Side-chain replacements in a nanobody against a DUF1273 protein

The target is a DUF1273 domain-containing protein from Actinomycetes. Its site combines a helical face bearing aromatic side chains, a short loop with accessible backbone, and neighbouring strands.

Target sequence: MTRIGITGHQGLPAEAVPYVTQRVRGILTKTAPPLIGYGCLAEGADQLFAHELLDAGGELHVVIPAEGYDGTFSDTDKGTYFALLYKATSVTRLPFEAPSEKAYDAAGQWVTKHCETLIAVWDGQPARGLGGTADAVAHARKLGRTVQVVWPDGVHRA

The binder is a 122-residue nanobody, with variable loops CDR1, CDR2 and CDR3 on a supporting framework.

Starting sequence: QLQLVESGGGLVQPGGSLRLSCEASGFTGTINQMGWYRQAPGKQRELVAFIRISGLTLYADSVKGRFTISRDNAKNTVYLQMNSLRPEDTAIYYCATRARPAGSPGGSQDYWGKGTPVTVSS

Co-folded model of the target and the binder:
Amino acid sequence: MTRIGITGHQGLPAEAVPYVTQRVRGILTKTAPPLIGYGCLAEGADQLFAHELLDAGGELHVVIPAEGYDGTFSDTDKGTYFALLYKATSVTRLPFEAPSEKAYDAAGQWVTKHCETLIAVWDGQPARGLGGTADAVAHARKLGRTVQVVWPDGVHRA
Amino acid sequence: QLQLVESGGGLVQPGGSLRLSCEASGFTGTINQMGWYRQAPGKQRELVAFIRISGLTLYADSVKGRFTISRDNAKNTVYLQMNSLRPEDTAIYYCATRARPAGSPGGSQDYWGKGTPVTVSS
């Protein structure tokens, strides 16, 4: 099992980062090569996964949900986004004119369709709109994909 | 094996233009992305722009609208047209690519040119 998707919360609390990093790294280390990862490079979980995947020698495949997606990032995360895109094996841009819940939902579906296992950095709470982590998990479960939920006990999403 | 050779750097006044070239040689197969990094004295190397074989181009915010990257796939050559140059563009500019070496069991690796200096000053 070598095709892994990522979904998860953008605003990771600082106390969650070491736990999430360790869990993601453990999953990648236990997965038989070749490691092939799929994601959107959103700040937080997506970018954390991309760094760990590349460090493990994996192939990074990126879906860009819409035109102007880079404008949704902080300056720091935009720089990281740009650098990670350079390292990607493939980049697919979805035909949406602007960031939106529909674009994010389409990107989540794209990720879940391309993976056998989805890592969900997710507190387990229901979605509060379209195109979030809970929606991607629901898509993956509907498709019969393996979902590995990663969240430290007792930590609230930011 | 894979070698990147930059040219086109030099001294230019603010508002001026330069065109950098980088030719890749010693590689068999396809180079999916080529790009430019720069490093000013005392600063970290930063990605300026890159272009994928598909034609997809991406730019750092600091150069959008002023720099244009292009490539000639038949010659394995990438170009950086730098217009409206500013003193903060002063740096050594490095051509870069990622490629998988032929016969290598490892994944893709980064390759760098030796760099071409660009100085923007009055």
């Amino acid at each position: 099992m070598t095709r892994i998707g990522i979904t998860g919360h953008q605003g990771l609390p600082a106390e969650a980062v070491p736990y999430v990093t360790q869990r993601v790294r453990g999953i990648l280390t236990k997965t038989a090569p070749p490691l092939i990862g799929y994601g959107c490079l959103a700040e937080g979980a997506d970018q954390l996964f991309a760094h760990e995947l590349l460090d493990a020698g994996g192939e990074l495949h990126v879906v860009i949900p819409a035109e102007g997606y880079d404008g949704t990032f902080s300056d720091t995360d935009k720089g990281t986004y740009f650098a990670l895109l350079y390292k990607a094996t493939s980049v697919t841009r979805l035909p949406f004119e602007a960031p939106s819940e529909k674009a994010y939902d389409a990107a989540g579906q794209w990720v879940t369709k391309h993976c056998e296992t989805l890592i969900a950095v997710w507190d387990g709470q229901p979605a509060r709109g379209l195109g979030g982590t809970a929606d991607a998990v629901a898509h993956a479960r509907k498709l019969g994909r393996t979902v590995q939920v990663v969240w430290p006990d007792g930590v609230h999403r930011a | 094996q894979l070698q990147l050779v930059e040219s086109g750097g030099g001294l230019v006044q603010p508002g001026g233009s330069l065109r950098l070239s980088c030719e890749a040689s010693g590689f068999t197969g396809t180079i999916n992305q080529m790009g430019w990094y720069r490093q000013a004295p005392g600063k970290q190397r930063e990605l300026v722009a890159f272009i994928r074989i598909s034609g997809l181009t991406l730019y750092a915010d600091s150069v959008k609208g002023r720099f244009t990257i292009s490539r000639d796939n038949a010659k394995n050559t990438v170009y950086l047209q730098m217009n409206s140059l500013r003193p903060e563009d002063t740096a050594i500019y490095y051509c870069a690519t990622r490629a998988r070496p032929a016969g290598s069991p490892g994944g893709s690796q980064d390759y760098w040119g030796k760099g071409t200096p660009v100085t923007v000053s009055s």

Numbering runs sequentially along each chain, not by an antibody scheme. The site centres on target Phe82, Leu85 and Tyr86, continuing through the Ala88 and Thr89 loop to Val91. All structures and binding effects here are computed estimates that experiments would have to confirm. Each trial makes one binder replacement in the reference, the best design so far, which is initially the starting sequence.

Problem 1. Binder Arg52 in CDR2 hydrogen-bonds to the backbone of target Ala88 and Thr89 and rests against Val91. Is the Arg52 to Phe variant predicted to bind more strongly or more weakly than the reference?

Solution. Far more weakly. No reliable bound arrangement emerges, plausibly because phenylalanine cannot donate hydrogen bonds to the target loop.

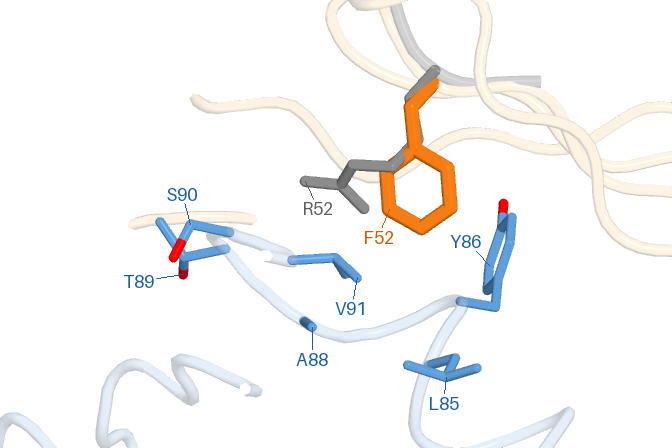
Arg52 to Phe laid onto the reference pose, with the old side chain gray, the new one orange, and target residues, including Ala88, Thr89 and Val91, blue. The close-ups each come from a single predicted structure, whose polar contacts are dashed; the text counts only contacts that most of the models share.

Problem 2. Binder Arg98 in CDR3 lies against target Tyr86 and Lys87. Classify predicted binding after Arg98 to Thr as increased, decreased or unchanged.

Solution. Greatly decreased. The variant's placement is uncertain, but threonine probably lacks the reach to cover those residues.

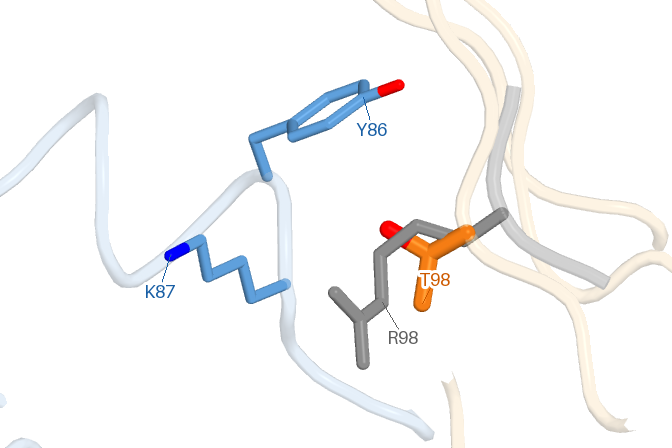
Arg98 to Thr, with target Tyr86 and Lys87.

Problem 3. Binder Leu56 in CDR2 contacts target Val91. Is Leu56 to Lys expected to gain affinity?

Solution. No, predicted affinity falls sharply, leaving no dependable model of the complex. A charged, flexible side chain likely suits this nonpolar contact poorly.

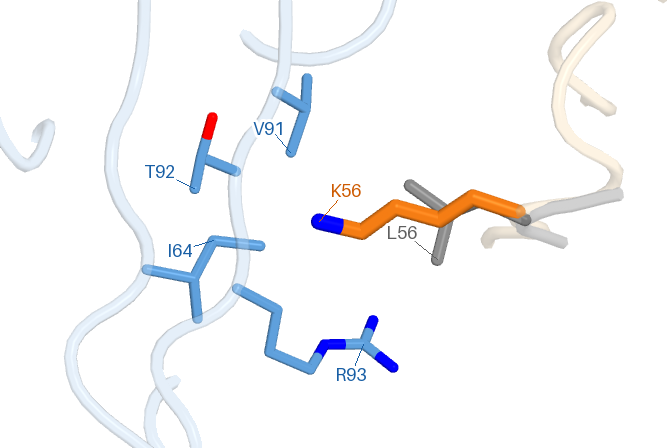
Leu56 to Lys laid onto the reference pose, with target Ile64, Val91 and Arg93.

Problem 4. Binder Ala96, at the base of CDR3, only grazes target Tyr86. Choose one label for the predicted effect of Ala96 to Trp: beneficial, detrimental or neutral.

Solution. Strongly detrimental. The new contacts cannot be established, though there may be too little room for a bulky ring beside target Tyr86.

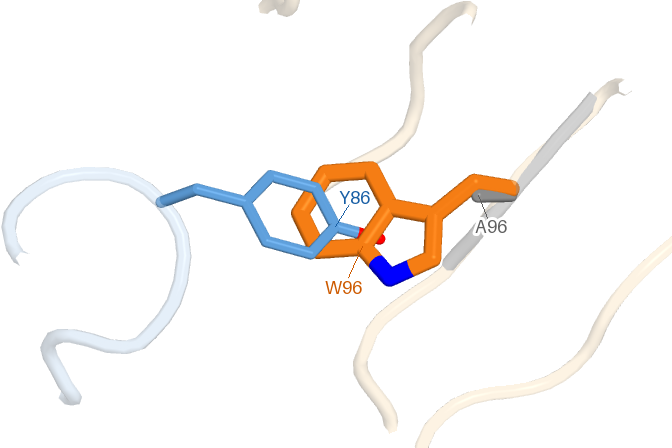
Ala96 to Trp laid onto the reference pose, with target Tyr86.

Problem 5. Binder Leu56 offers target Val91 an aliphatic surface. What is the computed verdict on Leu56 to Tyr?

Solution. Strongly detrimental, with no trustworthy pose. Together with the lysine result, this suggests a preference for a nonpolar side chain of moderate size.

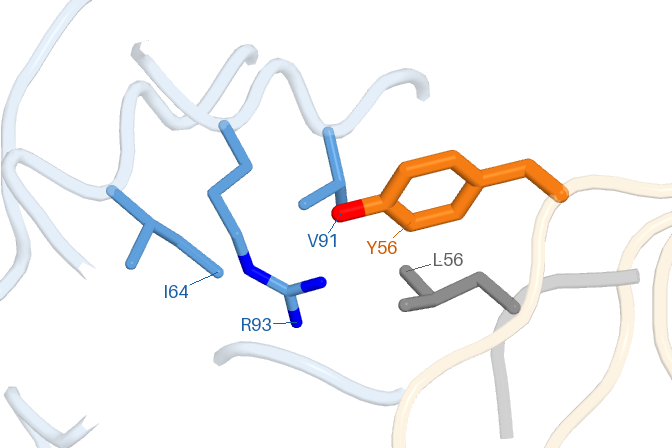
Leu56 to Tyr, with target Ile64, Val91 and Arg93.

Problem 6. Binder Gln33 in CDR1 hydrogen-bonds to the backbone of target Tyr86. Is the Gln33 to Leu variant modelled as a stronger or weaker binder than the reference?

Solution. Far weaker, and its position on the target is unresolved. Leucine gives up the hydrogen bond, and its shape may fit too poorly to compensate.

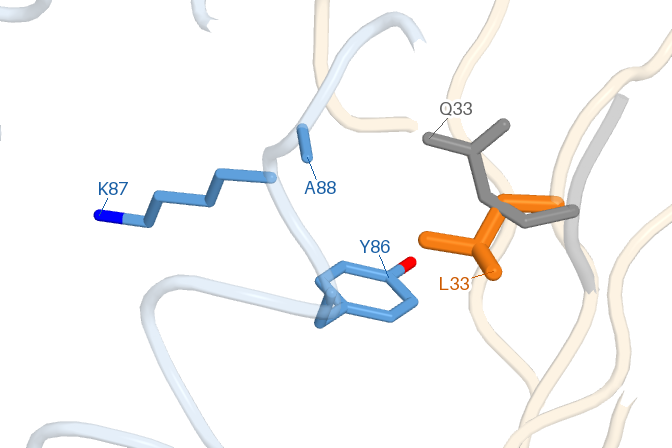
Gln33 to Leu laid onto the reference pose, with target Tyr86, Lys87 and Ala88.

Problem 7. Binder Gln33 again starts out bonded to the backbone of target Tyr86. Is Gln33 to Val a predicted gain in affinity?

Solution. Yes, predicted affinity improves, and this variant becomes the reference. Val33 nestles against target Tyr86. Binder Arg52 and Arg98 gain hydrogen bonds to the backbone of target Leu85 and Lys87, respectively, while binder Leu47 loses contact with target Tyr86, and binder Phe50 with target Phe82. Valine is shorter than leucine and branches nearer the backbone, which may let the neighbouring loops settle closer.

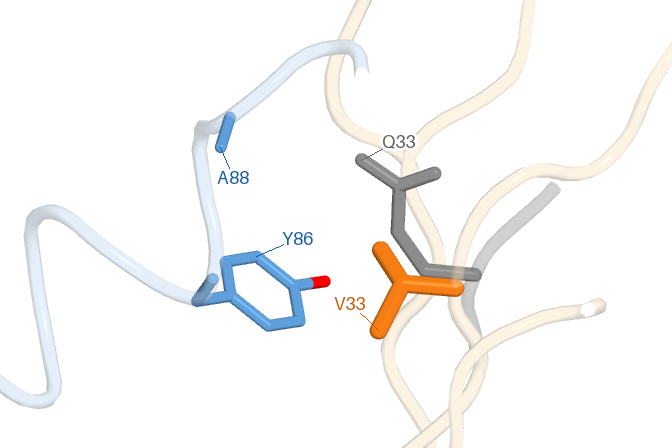
Gln33 to Val, with target Tyr86 and Ala88.

Problem 8. Binder Arg52 now bonds to the backbone of target Leu85, Ala88 and Thr89 and touches Val91. With Val33 present, is Arg52 to Phe predicted to be beneficial, detrimental or neutral?

Solution. Strongly detrimental, again without a reliable pose. The valine apparently cannot make up for the lost hydrogen bonds.

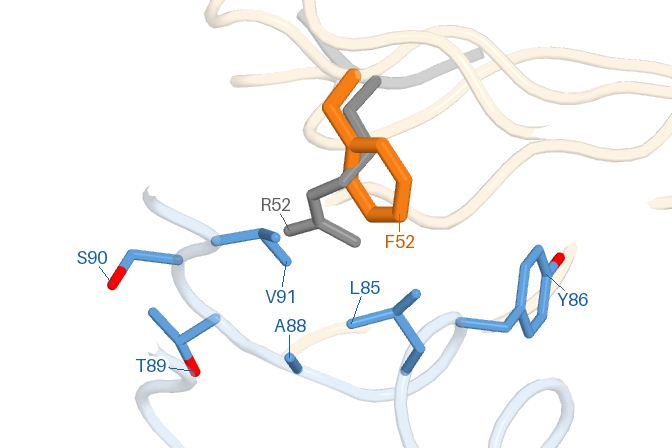
Arg52 to Phe, with target Leu85, Ala88, Thr89 and Val91.

Problem 9. Binder Asp110 in CDR3 makes only glancing contact with target Tyr86. What is the predicted verdict on Asp110 to Leu?

Solution. Strongly detrimental. The variant cannot be placed with confidence, and the slight original contact does not explain so large a loss.

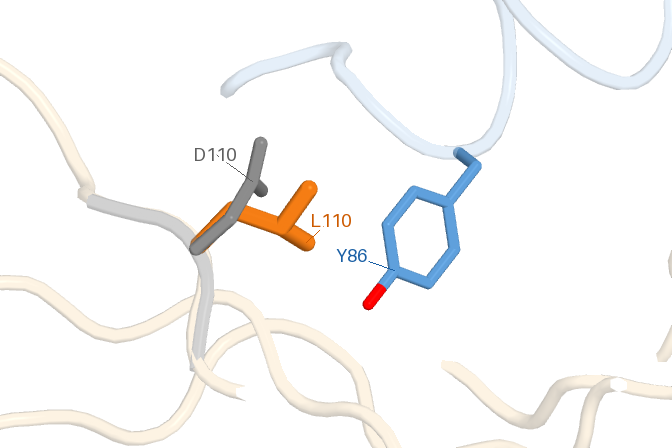
Asp110 to Leu laid onto the reference pose, with target Tyr86.

Problem 10. Binder Val33 sits against target Tyr86. Is the Val33 to Thr variant expected to bind more strongly or more weakly than the reference?

Solution. More weakly. Thr33 keeps the contact and adds a hydrogen bond to the backbone of target Tyr86. Since the shapes are similar, the bond may not repay the cost of stripping water from the hydroxyl group.

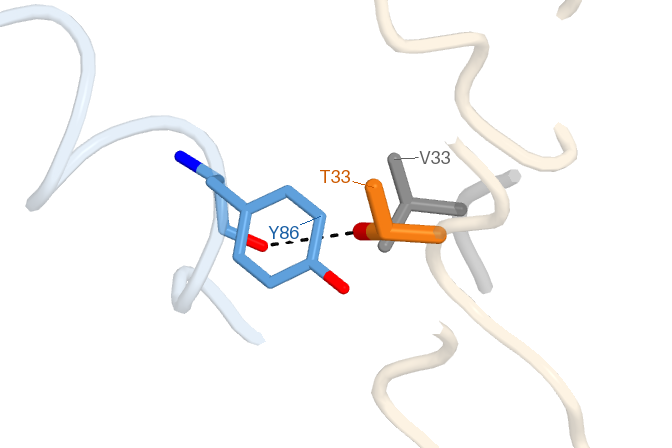
Val33 to Thr, with target Tyr86.

Problem 11. Binder Ser108 in CDR3 has no lasting contact with the target. Classify predicted binding after Ser108 to Leu as increased, decreased or unchanged.

Solution. Greatly increased, so the reference now carries both Val33 and Leu108. The leucine presses against target Thr89, whose backbone gains a hydrogen bond from binder Asn32. Binder Leu47 and Phe50 regain their contacts with target Tyr86 and Phe82, respectively. The added nonpolar surface probably extends the interface and steadies the rest of it.

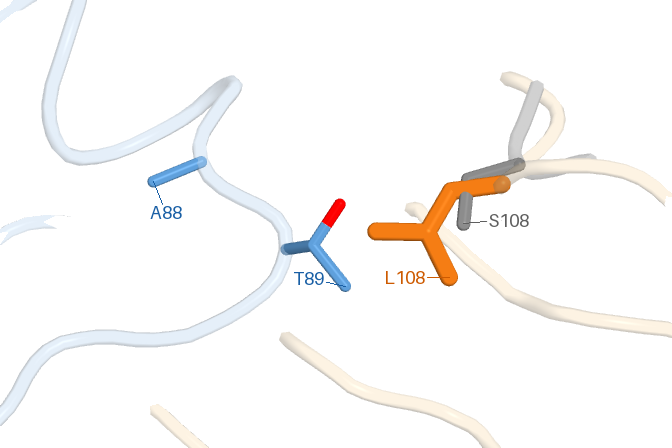
Ser108 to Leu, with target Ala88 and Thr89.

Problem 12. Binder Phe50 in CDR2 lies against target Phe82, Leu85 and Tyr86. Does Phe50 to His raise computed affinity?

Solution. No, computed affinity drops steeply. His50 finds no stable contact and the binder shifts, breaking the bonds from its Arg52 and Arg98 to the backbone of target Thr89 and Lys87, respectively. A smaller, more polar ring seems ill suited to this hydrophobic patch.

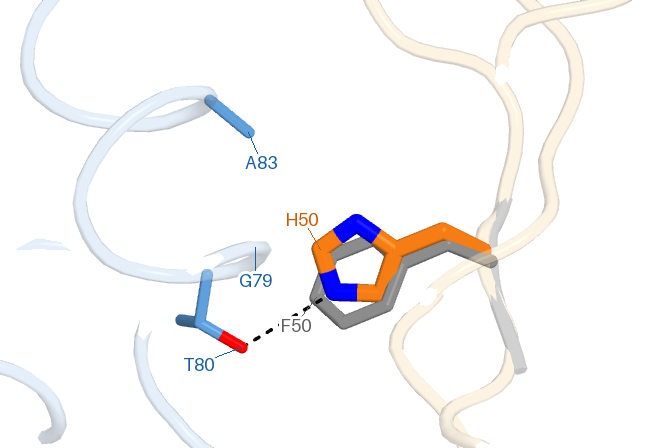
Phe50 to His, with the old binder laid onto the new pose and target Gly79, Thr80 and Ala83 drawn.

Problem 13. Binder Phe50 spans the same patch of target Phe82, Leu85 and Tyr86. Label the predicted effect of Phe50 to Ile as beneficial, detrimental or neutral.

Solution. Strongly detrimental. Ile50 reaches target Leu85 and Tyr86 but not Phe82, which also loses contact with binder Ala60, while binder Asp61 gains packing against target Lys78. Hydrophobicity alone appears insufficient without the breadth of the phenyl ring.

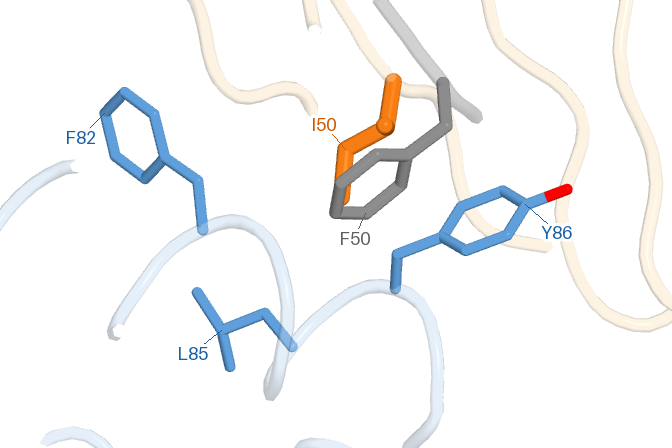
Phe50 to Ile, with target Phe82, Leu85 and Tyr86.

Problem 14. Binder Gly106 in CDR3 does not consistently touch the target. What is the computed verdict on Gly106 to Pro?

Solution. Roughly neutral, so the reference stands. Pro106 brushes target Glu59, which loses a salt bridge with binder Arg100, and binder Arg52 gains a hydrogen bond to the backbone of target Tyr86. These changes may cancel or simply matter little.

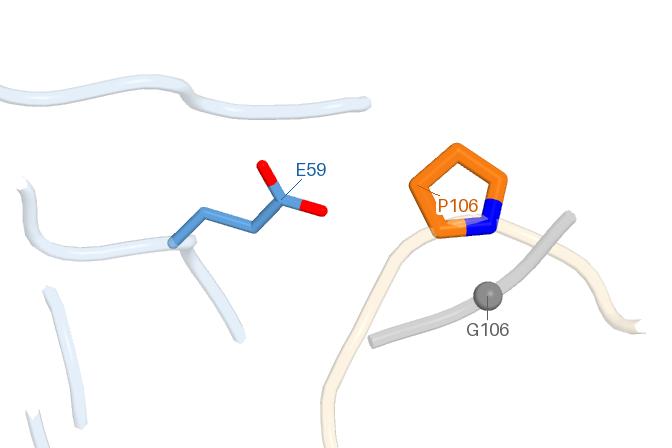
Gly106 to Pro, with target Glu59.

Problem 15. Binder Gly107 in CDR3 just skims target Glu59. Is the Gly107 to Asn variant predicted to be a stronger or weaker binder than the reference?

Solution. Neither: it is about on par and is not kept. Asn107 hydrogen-bonds to the backbone of target Gly57, but at the rim such a bond probably just replaces one with water.

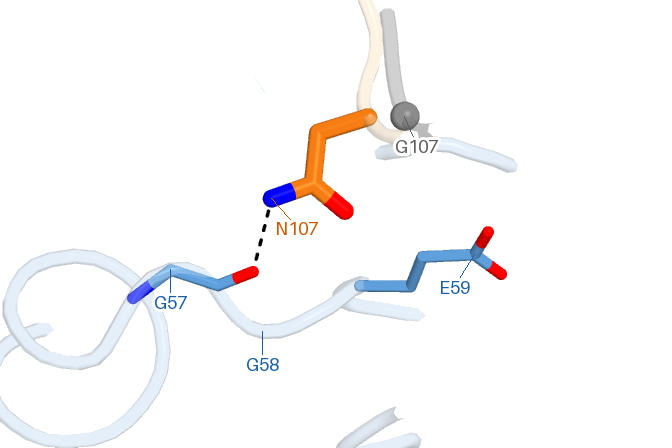
Gly107 to Asn, with target Gly57, Gly58 and Glu59.

Problem 16. Binder Arg100 in CDR3 forms a salt bridge with target Glu59. Classify modelled binding after Arg100 to Ala as increased, decreased or unchanged.

Solution. Essentially unchanged, and the reference keeps its arginine. Ala100 has no persistent target contact, and binder Lys64 comes near the like-charged target Lys78. The bridge likely contributes little, as is common for charge pairs exposed to water.

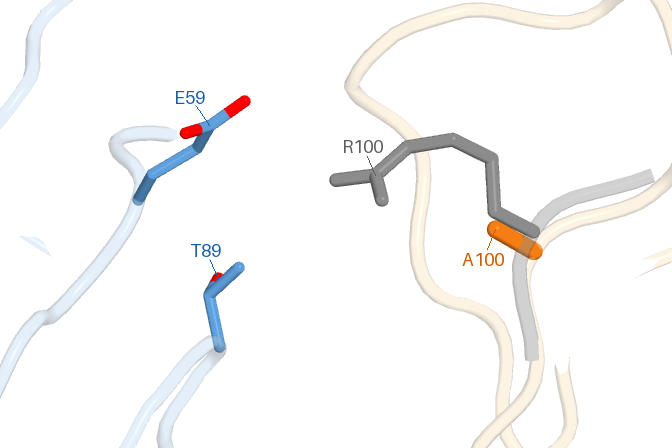
Arg100 to Ala, with target Glu59 and Thr89.

Problem 17. Binder Arg52 still bonds to the backbone of target Leu85, Ala88 and Thr89 and contacts Val91. With Val33 and Leu108 present, is Arg52 to Phe a predicted gain in affinity?

Solution. No, predicted affinity is much lower. Phe52 retains only the contact with target Val91. Binder Leu47 separates from target Tyr86, and binder Phe50 from target Phe82 and Leu85, suggesting that the arginine's bonds also hold the hydrophobic contacts in place.

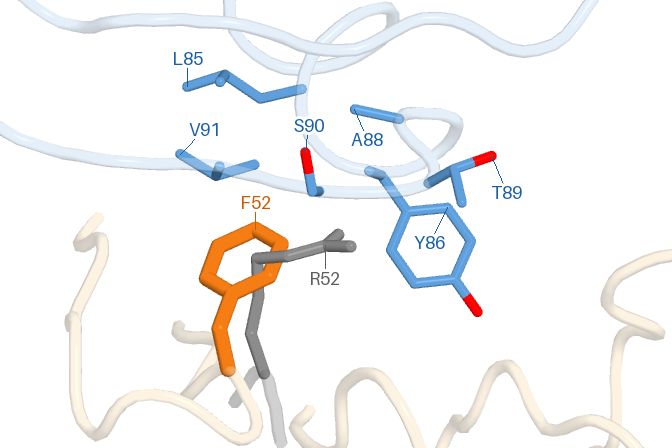
Arg52 to Phe, with target Leu85, Tyr86, Ala88, Thr89 and Val91.

Problem 18. Binder Arg98 lies along target Tyr86 and Lys87 and bonds to the latter's backbone. Is Arg98 to Asn predicted to be beneficial, detrimental or neutral?

Solution. Strongly detrimental. Asn98 touches only target Tyr86, and binder Leu47, Phe50 and Leu56 lose contact with target Tyr86, Phe82 and Val91, respectively. Like threonine, asparagine is probably too short to stand in for arginine.

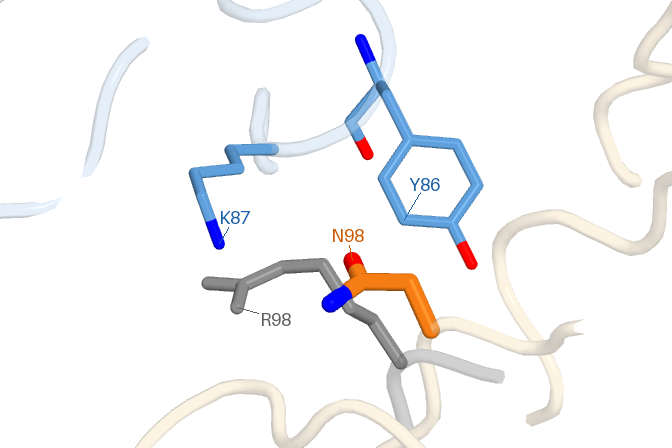
Arg98 to Asn, with target Tyr86 and Lys87.

The best design overall combines Gln33 to Val with Ser108 to Leu. It is predicted to bind far better than the starting design, and its interface is modelled with confidence.

Final sequence: QLQLVESGGGLVQPGGSLRLSCEASGFTGTINVMGWYRQAPGKQRELVAFIRISGLTLYADSVKGRFTISRDNAKNTVYLQMNSLRPEDTAIYYCATRARPAGSPGGLQDYWGKGTPVTVSS

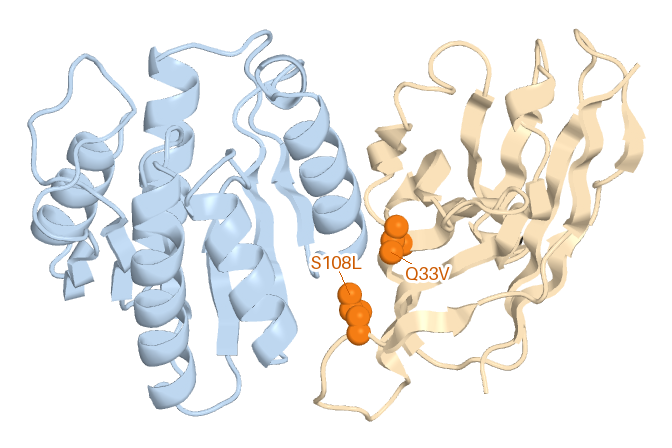
The final complex, with the target pale blue, the binder pale orange, and the changed side chains Val33 and Leu108 as orange spheres.

The predictions favor a binder that covers target Phe82, Leu85 and Tyr86 with nonpolar surface. On the binder, that means a phenyl ring at position 50 and a compact valine at 33, alongside framework Tyr37 and Leu47. They also favor arginines at binder positions 52 and 98, which combine packing with hydrogen bonds to the target backbone, and leucines at 56 and 108 against target Val91 and Thr89.

The predictions disfavor removing either of those arginines, histidine or isoleucine at binder position 50, longer or polar residues at 33, lysine or tyrosine at 56, tryptophan at 96 and leucine at 110. The replacements tried at binder positions 100, 106 and 107, near target Glu59, make little predicted difference.